Biochemist: The target is a PIN domain-containing protein from Artemia franciscana, possibly just one domain of it, and the binder is a nanobody.

Target: MDLLALDIVFDTNILLKHHLQGLWKLREMAERTVVKMTFLIPQIVLTELHHFSDPELEVFARKARKYIQVLENKGTGLVIETPQDAEQANSLFESKLNDDEILKCCLLMKQRGKDVVLFSDDHMLLIKARIYSLKAFQRRTLP

Starting nanobody: QVQLQESGGGLVQAGGSLRLSCAASGNPDDFYIAGWYRQAPGKEREFVAAISWDGRTNYADSVKGRFTISRDNAKNTVYLQMNSLKPEDTAVYYCASLFRGYWGQGTQVTVSS

In silico complex, binder last:
Amino acid sequence: MDLLALDIVFDTNILLKHHLQGLWKLREMAERTVVKMTFLIPQIVLTELHHFSDPELEVFARKARKYIQVLENKGTGLVIETPQDAEQANSLFESKLNDDEILKCCLLMKQRGKDVVLFSDDHMLLIKARIYSLKAFQRRTLP
Amino acid sequence: QVQLQESGGGLVQAGGSLRLSCAASGNPDDFYIAGWYRQAPGKEREFVAAISWDGRTNYADSVKGRFTISRDNAKNTVYLQMNSLKPEDTAVYYCASLFRGYWGQGTQVTVSS
């Protein structure tokens, strides 16, 4: 059986607001399909998850960090961008905006032949992704 | 909200053919990875076929060589061509969209001997 393999990247806001439900739905679907999913966490997303001062956002950020740690400890289904790859990705074009660092992470993996999908509710990041022919989707709010 | 509409099911004699269609209303990206599943009475839902946005396909061993999945991205539609049908192919067939987490309502396929 041939597997379809995808690298899935989440913008920080997706992980904060809907990460558990979105990830569970994707895992549930992947278990019923022949699709292998790897969650790729950009360095900038980890950095953002550690810098919330708002107590409500910090609660969600802490839950997201714990989920990432659990998946990383299991050694399956999650990869954290290495600092070396982040440096190489930053050479693709000039910008130090956090959204552009997420985009560069995706584009480096795409350049290496990976099938990469970005999830974000940031309208401008979605537009930029489409300009570079990167598949990107919004994660809609659940009822 | 995505709605998936299956069509093309029916009653057919063994050795016959049917073509199922699944149309999504809404965003053309709804079928980034799409597939067909089936469920016979008293059995678990099982994988039949999947297709990626760029046309790569995957099939269950039980249907390989007999079924063909295809897509028309302009119509936001996925098809399942079922040839050389057998009574064991009798089931409700469901269309699925991976990233939207949705199932269609299902279409009945009945293969008589």
């Amino acid at each position: 059986m041939d597997l379809l393999a995808l690298d899935i990247v989440f913008d920080t806001n997706i992980l904060l607001k809907h990460h558990l439900q979105g990830l569970w739905k994707l895992r549930e679907m992947a278990e019923r399909t022949v699709v292998k999913m790897t969650f790729l966490i950009p360095q900038i997303v980890l950095t953002e998850l550690h810098h919330f001062s708002d107590p409500e956002l910090e609660v969600f950020a802490r839950k997201a960090r714990k989920y990432i740690q659990v998946l990383e400890n299991k050694g399956t289904g999650l990869v954290i961008e290495t600092p070396q790859d982040a440096e190489q990705a930053n050479s693709l074009f000039e910008s130090k905006l956090n959204d552009d660092e997420i985009l560069k992470c995706c584009l480096l993996m795409k350049q290496r032949g990976k099938d990469v999908v970005l999830f974000s509710d940031d309208h401008m990041l979605l537009i930029k992704a489409r300009i570079y022919s990167l598949k990107a989707f919004q994660r809609r709010t659940l009822p | 909200q995505v709605q998936l509409q299956e069509s093309g099911g029916g009653l057919v004699q063994a050795g016959g053919s049917l073509r199922l269609s699944c149309a999504a209303s809404g965003n053309p990206d709804d079928f980034y990875i799409a597939g067909w599943y089936r469920q016979a009475p008293g059995k678990e839902r099982e994988f039949v076929a999947a297709i990626s946005w760029d046309g790569r396909t995957n099939y269950a061993d039980s249907v390989k060589g007999r079924f063909t999945i295809s897509r028309d991205n302009a119509k936001n539609t996925v098809y399942l061509q079922m040839n050389s049908l057998k009574p064991e192919d009798t089931a409700v067939y469901y269309c699925a969209s991976l990233f939207r987490g949705y199932w269609g309502q299902g279409t009945q396929v009945t293969v008589s001997s």

How does it sit?

Structural biologist: Every structure and binding effect here comes from computation, not experiment. Numbering each chain sequentially, the nanobody's CDR3 residue Phe99 lies in a hydrophobic patch that includes target Leu6, Leu26, Met37 and Phe119. In CDR1, Tyr32 rests on target Val117, Lys135 and Phe137, and Ile33 on target Leu6 and Val35. CDR2's Arg56 forms a salt bridge with target Asp115, while framework Tyr37 and Phe47 meet the target's Arg32 to Val34.

Biochemist: What does N58K+S97R do?

Structural biologist: It is predicted to bind better, so both substitutions carry forward. In CDR2, Asn58 lay against target Val34; Lys58 instead reaches target Leu4 and forms a salt bridge with Asp2. CDR3 position 97 goes from grazing target Met29 to no stable contact. The charge pairing may help, but the pose also shifts, and neither substitution can be credited alone.

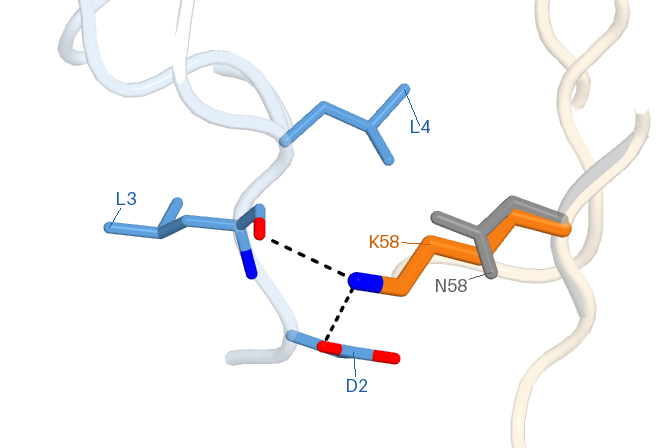
N58K near target Asp2, Leu3 and Leu4, with the old binder laid onto the new pose, the old side chain gray, the new one orange and target residues blue. Throughout, dashed lines are the polar contacts of just the one model drawn; a bond that most other predictions lack is treated as absent in the text.

Biochemist: And Y32K, in CDR1?

Structural biologist: Binding is predicted to be far worse, with no reliable pose, and Tyr32 stays. Its ring covered target Val117 and Phe137. A flexible, charged lysine is probably a poor substitute on that nonpolar surface.

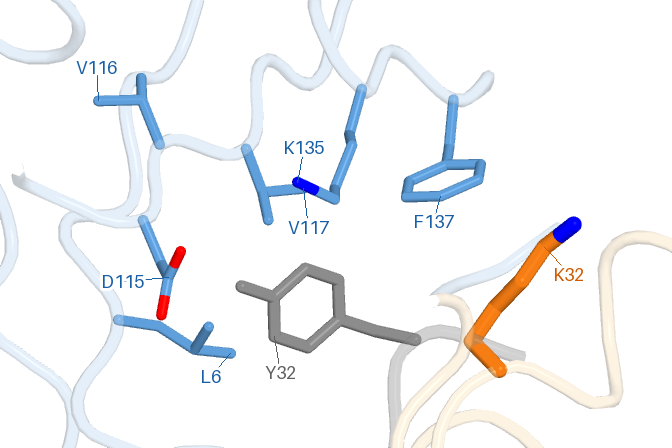
Y32K with target Leu6, Asp115, Val117, Lys135 and Phe137.

Biochemist: How does D29F+A96P+R100L fare?

Structural biologist: It comes out ahead in the prediction and becomes the best design so far. CDR1's Asp29 had no lasting contact by now, whereas Phe29 packs against target Phe119 and Phe137, a natural setting for an aromatic ring. In CDR3, position 96 makes no stable contact either way. Arg100 hydrogen-bonded to the backbone of target Arg140 and touched Thr141; Leu100 meets target Pro143. The pose moves, and binder Asn27 gains a hydrogen bond to target Thr141's backbone. The substitutions' separate shares are unknown.

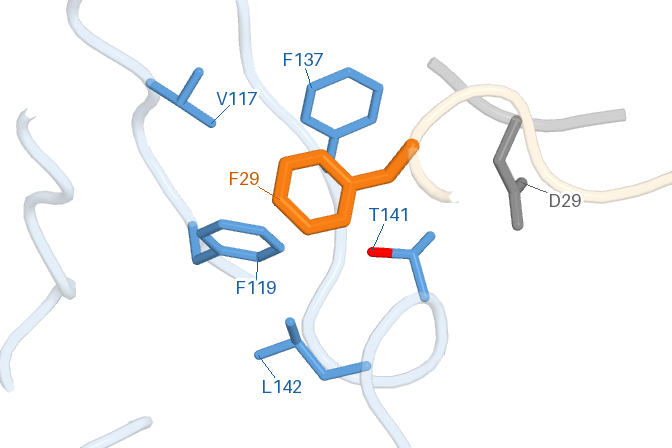
D29F near target Phe119, Phe137 and Leu142, with the old binder laid onto the new pose.

Biochemist: What about K58N, restoring the asparagine?

Structural biologist: Predicted binding is essentially unchanged, and Lys58 is kept. Either residue hydrogen-bonds to the backbone of target Asp2 and touches Leu4. In this pose, the positive charge seems dispensable.

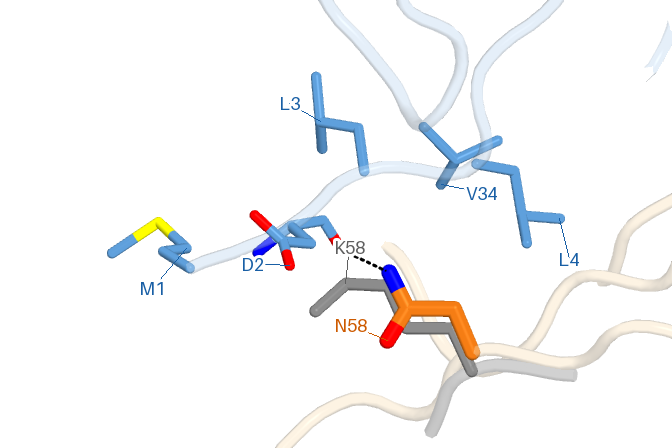
K58N with target Asp2, Leu3, Leu4 and Val34.

Biochemist: Take F29V+S52Y.

Structural biologist: That is expected to be a much weaker binder, so it is dropped. No dependable pose emerges. Valine may be too short to replace Phe29 against target Phe119 and Phe137. Alternatively, tyrosine may crowd the spot where CDR2's little Ser52 brushed target Leu4 and Asp115.

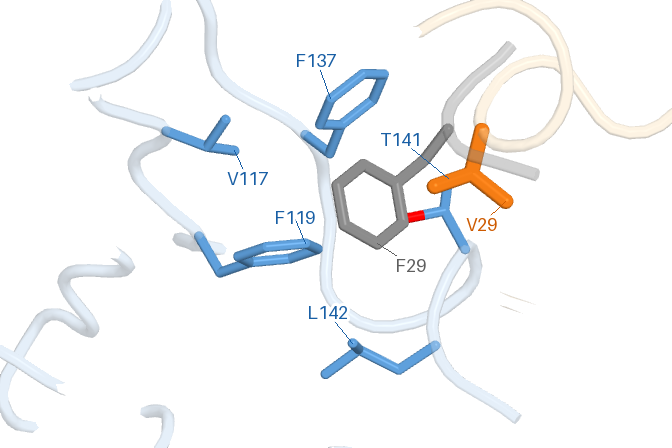
F29V with target Val117, Phe119, Phe137 and Leu142.

Biochemist: What happens with N27K+S52V+F99Y?

Structural biologist: By the model it is far less likely to bind, and it is set aside without a trustworthy pose. Asn27's hydrogen bond to target Thr141 is at stake, position 52 grows bulkier, and a hydroxyl is added where Phe99 lay among nonpolar target Leu26, Ala30 and Met37. Any of these could be responsible.

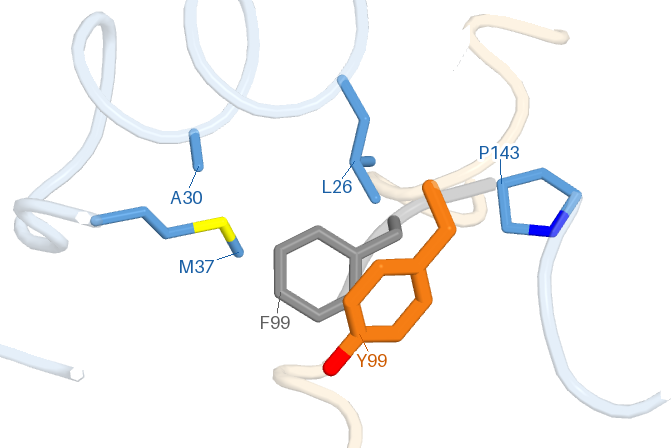
F99Y with target Leu26, Ala30, Met37 and Pro143.

Biochemist: Y32F removes just a hydroxyl. What is the effect?

Structural biologist: It is predicted to impair binding severely, leaving the pose uncertain, so tyrosine remains. In the best design so far, Tyr32 packs against target Leu6, Val117, Lys135 and Phe137 and hydrogen-bonds to Asp115. Phenylalanine offers the ring without that bond, which suggests the polar tip matters greatly.

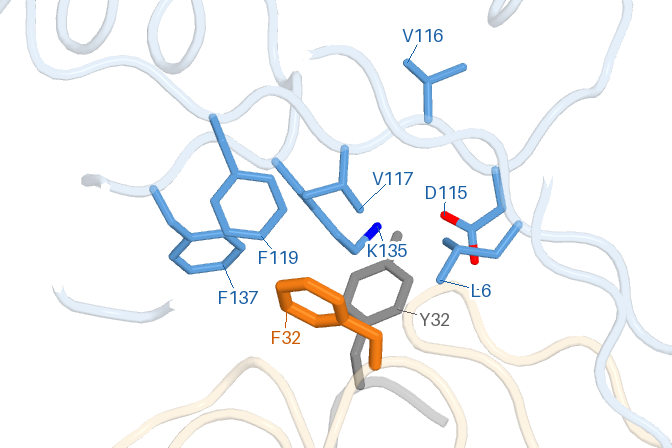
Y32F with target Leu6, Asp115, Val117, Lys135 and Phe137.

Biochemist: And Y32F+I33T?

Structural biologist: This pair falls far behind in the prediction and is discarded, again with no reliable pose. Smaller, polar threonine should suit target Leu4, Leu6 and Val35 less well than Ile33 did. However, Y32F alone already did comparable damage, so the threonine's effect is unknown.

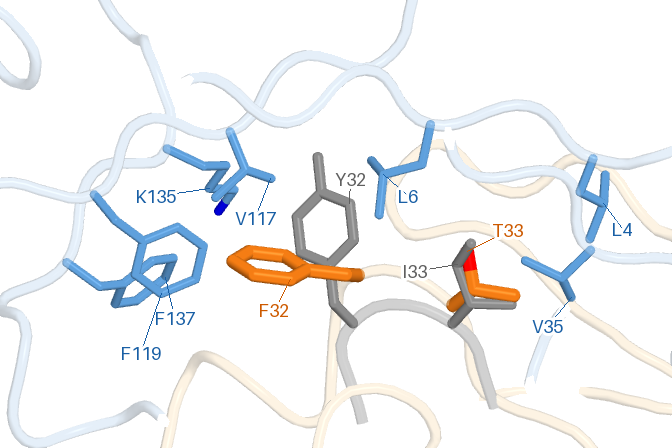
Y32F+I33T with target Leu4, Leu6, Val35, Val117 and Phe137.

Biochemist: What does D54N+G101T give?

Structural biologist: A design expected to be a stronger binder, and both substitutions are adopted. CDR2's Asp54 sat close to target Asp115, negative beside negative. Neutral Asn54 hydrogen-bonds to that aspartate, and binder Ser52 now does too. In CDR3, Gly101 skimmed target Met29, while Thr101 has no stable contact. Relief of repulsion is the likelier explanation, though it is not isolated.

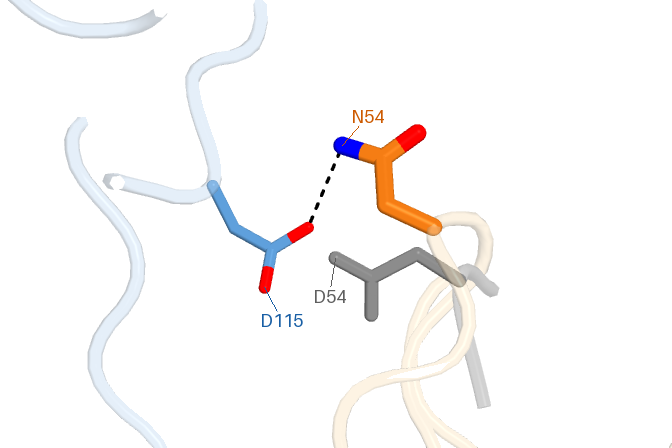
D54N with target Asp115.

Biochemist: How about I51F, also in CDR2?

Structural biologist: It is predicted to bind much worse and is left out. Ile51 only brushed target Leu4, and the variant cannot be placed with confidence, so the contacts explain little. The ring might disturb the nanobody's own packing.

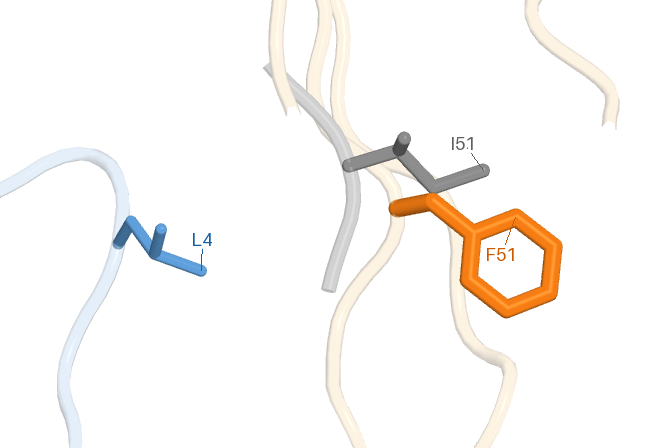
I51F with target Leu4.

Biochemist: Suppose we look at F29D+K58N+F99W.

Structural biologist: The model makes it far less likely to bind, with no convincing pose, and none of it is kept. Aspartate replaces the ring lying on target Phe119 and Phe137, and tryptophan adds bulk where Phe99 met target Ala30 and Met37. Those are the likelier causes, since K58N, near target Asp2, made little difference earlier.

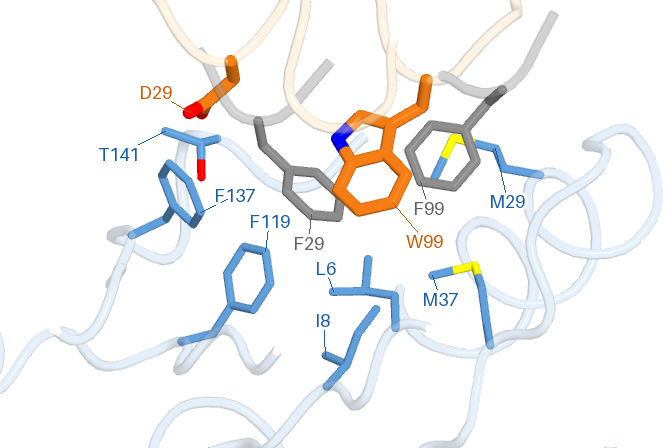
F99W and F29D near target Leu6, Met37, Phe119 and Phe137, with the variant laid onto the earlier design's pose.

Biochemist: What of R97S, returning to serine?

Structural biologist: It is predicted to improve binding, giving a new best design so far. Neither residue holds a contact with the target, so the effect seems indirect, perhaps through CDR3's shape. Binder Phe29 gains target Leu6 and Phe99 gains target Pro143, although Arg56 loses its salt bridge to target Asp115. Arg97 may have been a passenger, or a burden, in the first step.

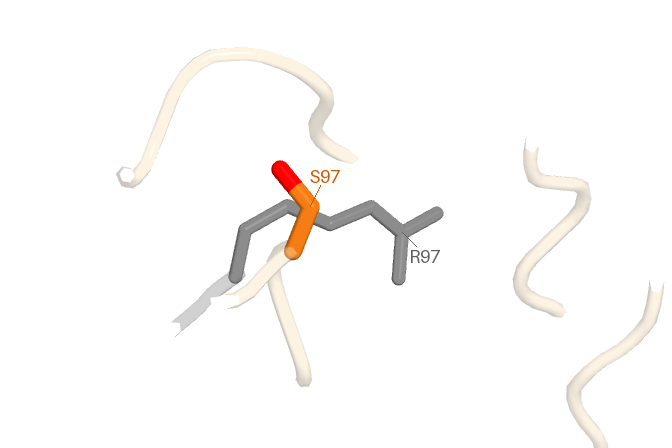
R97S, with no target residue close enough to be drawn.

Biochemist: Where does N27S+Y32W land?

Structural biologist: It comes out behind in the prediction and is not retained. Ser27 still touches target Thr141 but lacks Asn27's hydrogen bond to its backbone. Trp32 keeps tyrosine's contacts, including the hydrogen bond to target Asp115, while binder Ser52 loses its bond there. The setback is milder than with lysine or phenylalanine, consistent with position 32 favoring a ring that can donate a hydrogen bond. Either substitution could account for the loss.

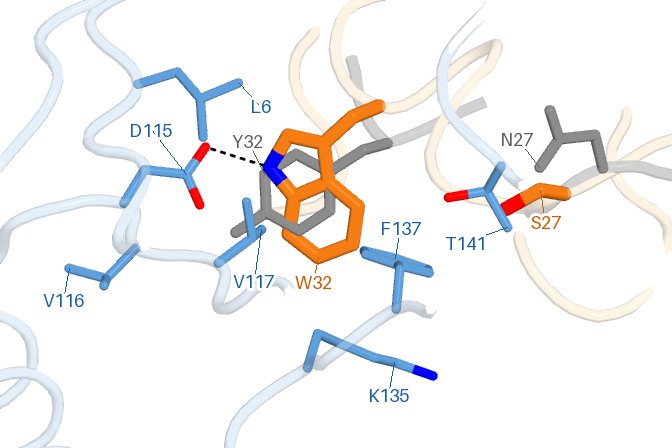
Y32W and N27S with target Asp115, Val117, Phe137 and Thr141.

Biochemist: And N27L+A50V?

Structural biologist: Predicted binding is far worse, no pose is reliable, and the pair is dropped. Leucine's side chain cannot hydrogen-bond to target Thr141 as Asn27's can. Valine adds bulk in CDR2, where Ala50 lightly touched target Leu4 and Val34. The effects cannot be separated.

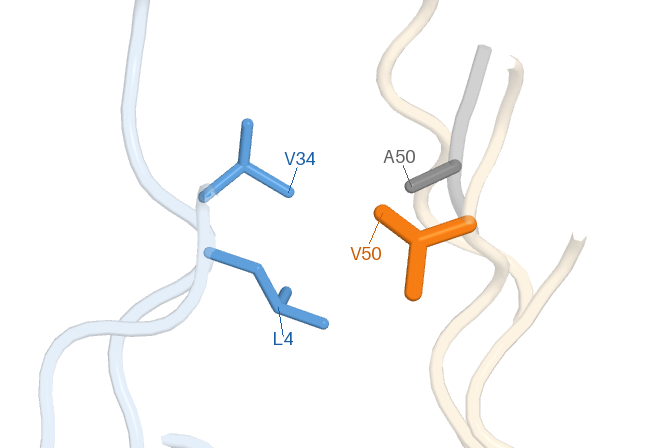
A50V with target Leu4 and Val34.

Biochemist: What does L98F+F99R do in CDR3?

Structural biologist: It is expected to be a weaker binder, so neither stays. Leu98 only grazed target Thr33 and Met37, whereas Phe98 packs against Val35 and Met37. Arg99 keeps Phe99's contacts with target Met29 and Pro143 but loses Ala30 and Met37. A charge probably suits this patch poorly, and the new neighboring ring may partly compensate.

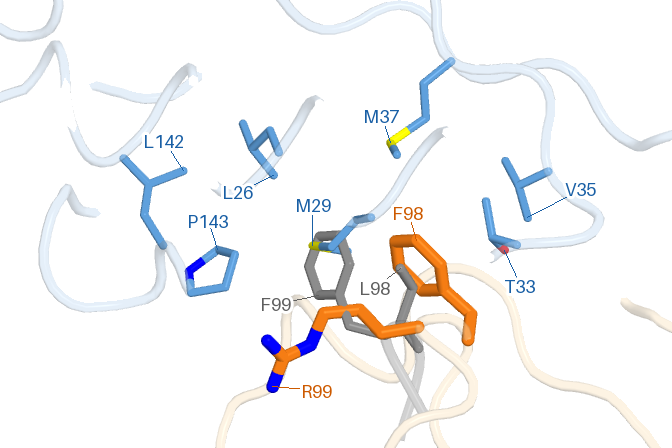
F99R and L98F with target Met29, Val35, Met37 and Pro143.

Biochemist: And F99V by itself?

Structural biologist: That is predicted to impair binding greatly, and Phe99 is kept. The ring packed against target Met29, Ala30, Met37 and Pro143; valine merely skims Leu26, Ala30 and Met37. Being hydrophobic is apparently not enough without the size to fill the site.

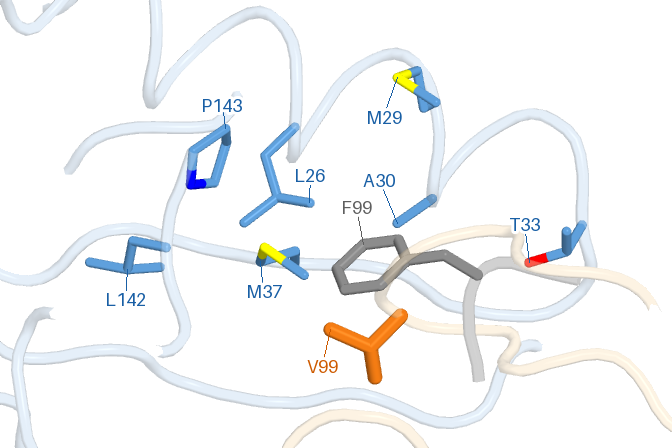
F99V with target Leu26, Met29, Ala30, Met37 and Pro143.

Biochemist: How does D30T+F99L compare?

Structural biologist: It comes out far behind in the prediction and is not adopted. CDR1's Asp30 brushed target Thr141, and Thr30 makes no stable contact. Leu99 turns to target Leu6 and Val35, leaving Phe99's partners, and binder Phe29 loses target Leu6. This fits a preference for the ring, though D30T may contribute.

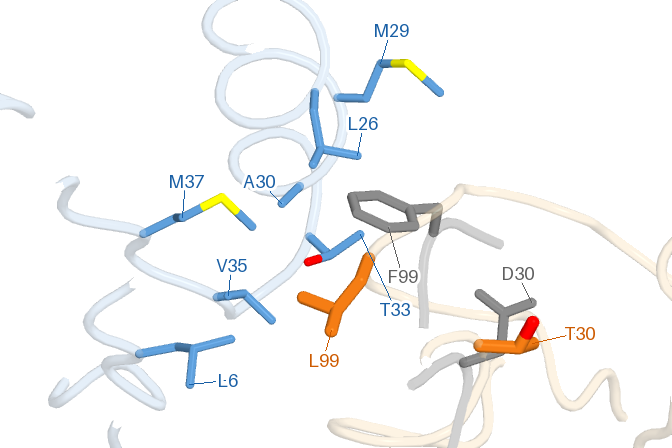
F99L and D30T with target Leu6, Met29, Ala30, Val35 and Met37.

Biochemist: Which design is best overall?

Structural biologist: The one from the R97S step, carrying D29F+D54N+N58K+A96P+R100L+G101T relative to the start. It is predicted to bind far better than the starting nanobody, with a confidently modelled interface.

Final nanobody: QVQLQESGGGLVQAGGSLRLSCAASGNPFDFYIAGWYRQAPGKEREFVAAISWNGRTKYADSVKGRFTISRDNAKNTVYLQMNSLKPEDTAVYYCPSLFLTYWGQGTQVTVSS

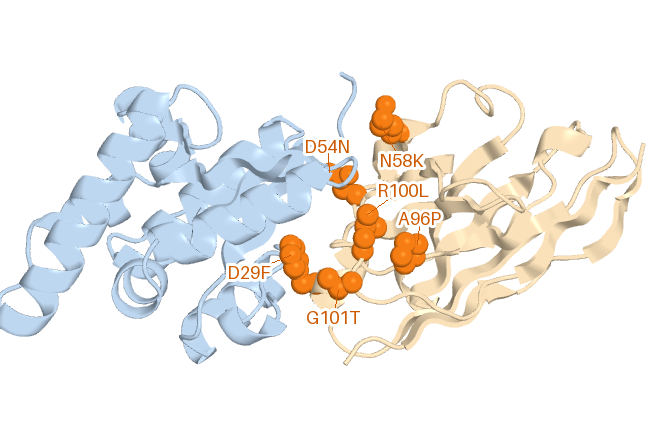
The whole final complex, with the target pale blue, the binder pale orange and side chains that differ from the start as orange spheres.

Biochemist: So what does this target want from a binder?

Structural biologist: The predictions favor aromatic rings on its hydrophobic surface: binder Phe99 against target Met29, Ala30, Met37 and Pro143, and Phe29 against target Leu6, Phe119 and Phe137. Binder Tyr32 combines packing with a hydrogen bond to target Asp115, with Ile33 covering the nonpolar surface nearby.

Around those, they favor hydrogen-bonding side chains: Ser52 and Asn54 toward target Asp115, Asn27 toward the backbone of target Thr141, and lysine or asparagine at 58 toward target Asp2.

They argue against valine at binder position 99, lysine or phenylalanine at 32, phenylalanine at 51 and arginine at 97. On weaker evidence from combined substitutions, they also disfavor a negative charge beside target Asp115, extra bulk at binder positions 50 and 52, and other replacements for Phe29 or Phe99.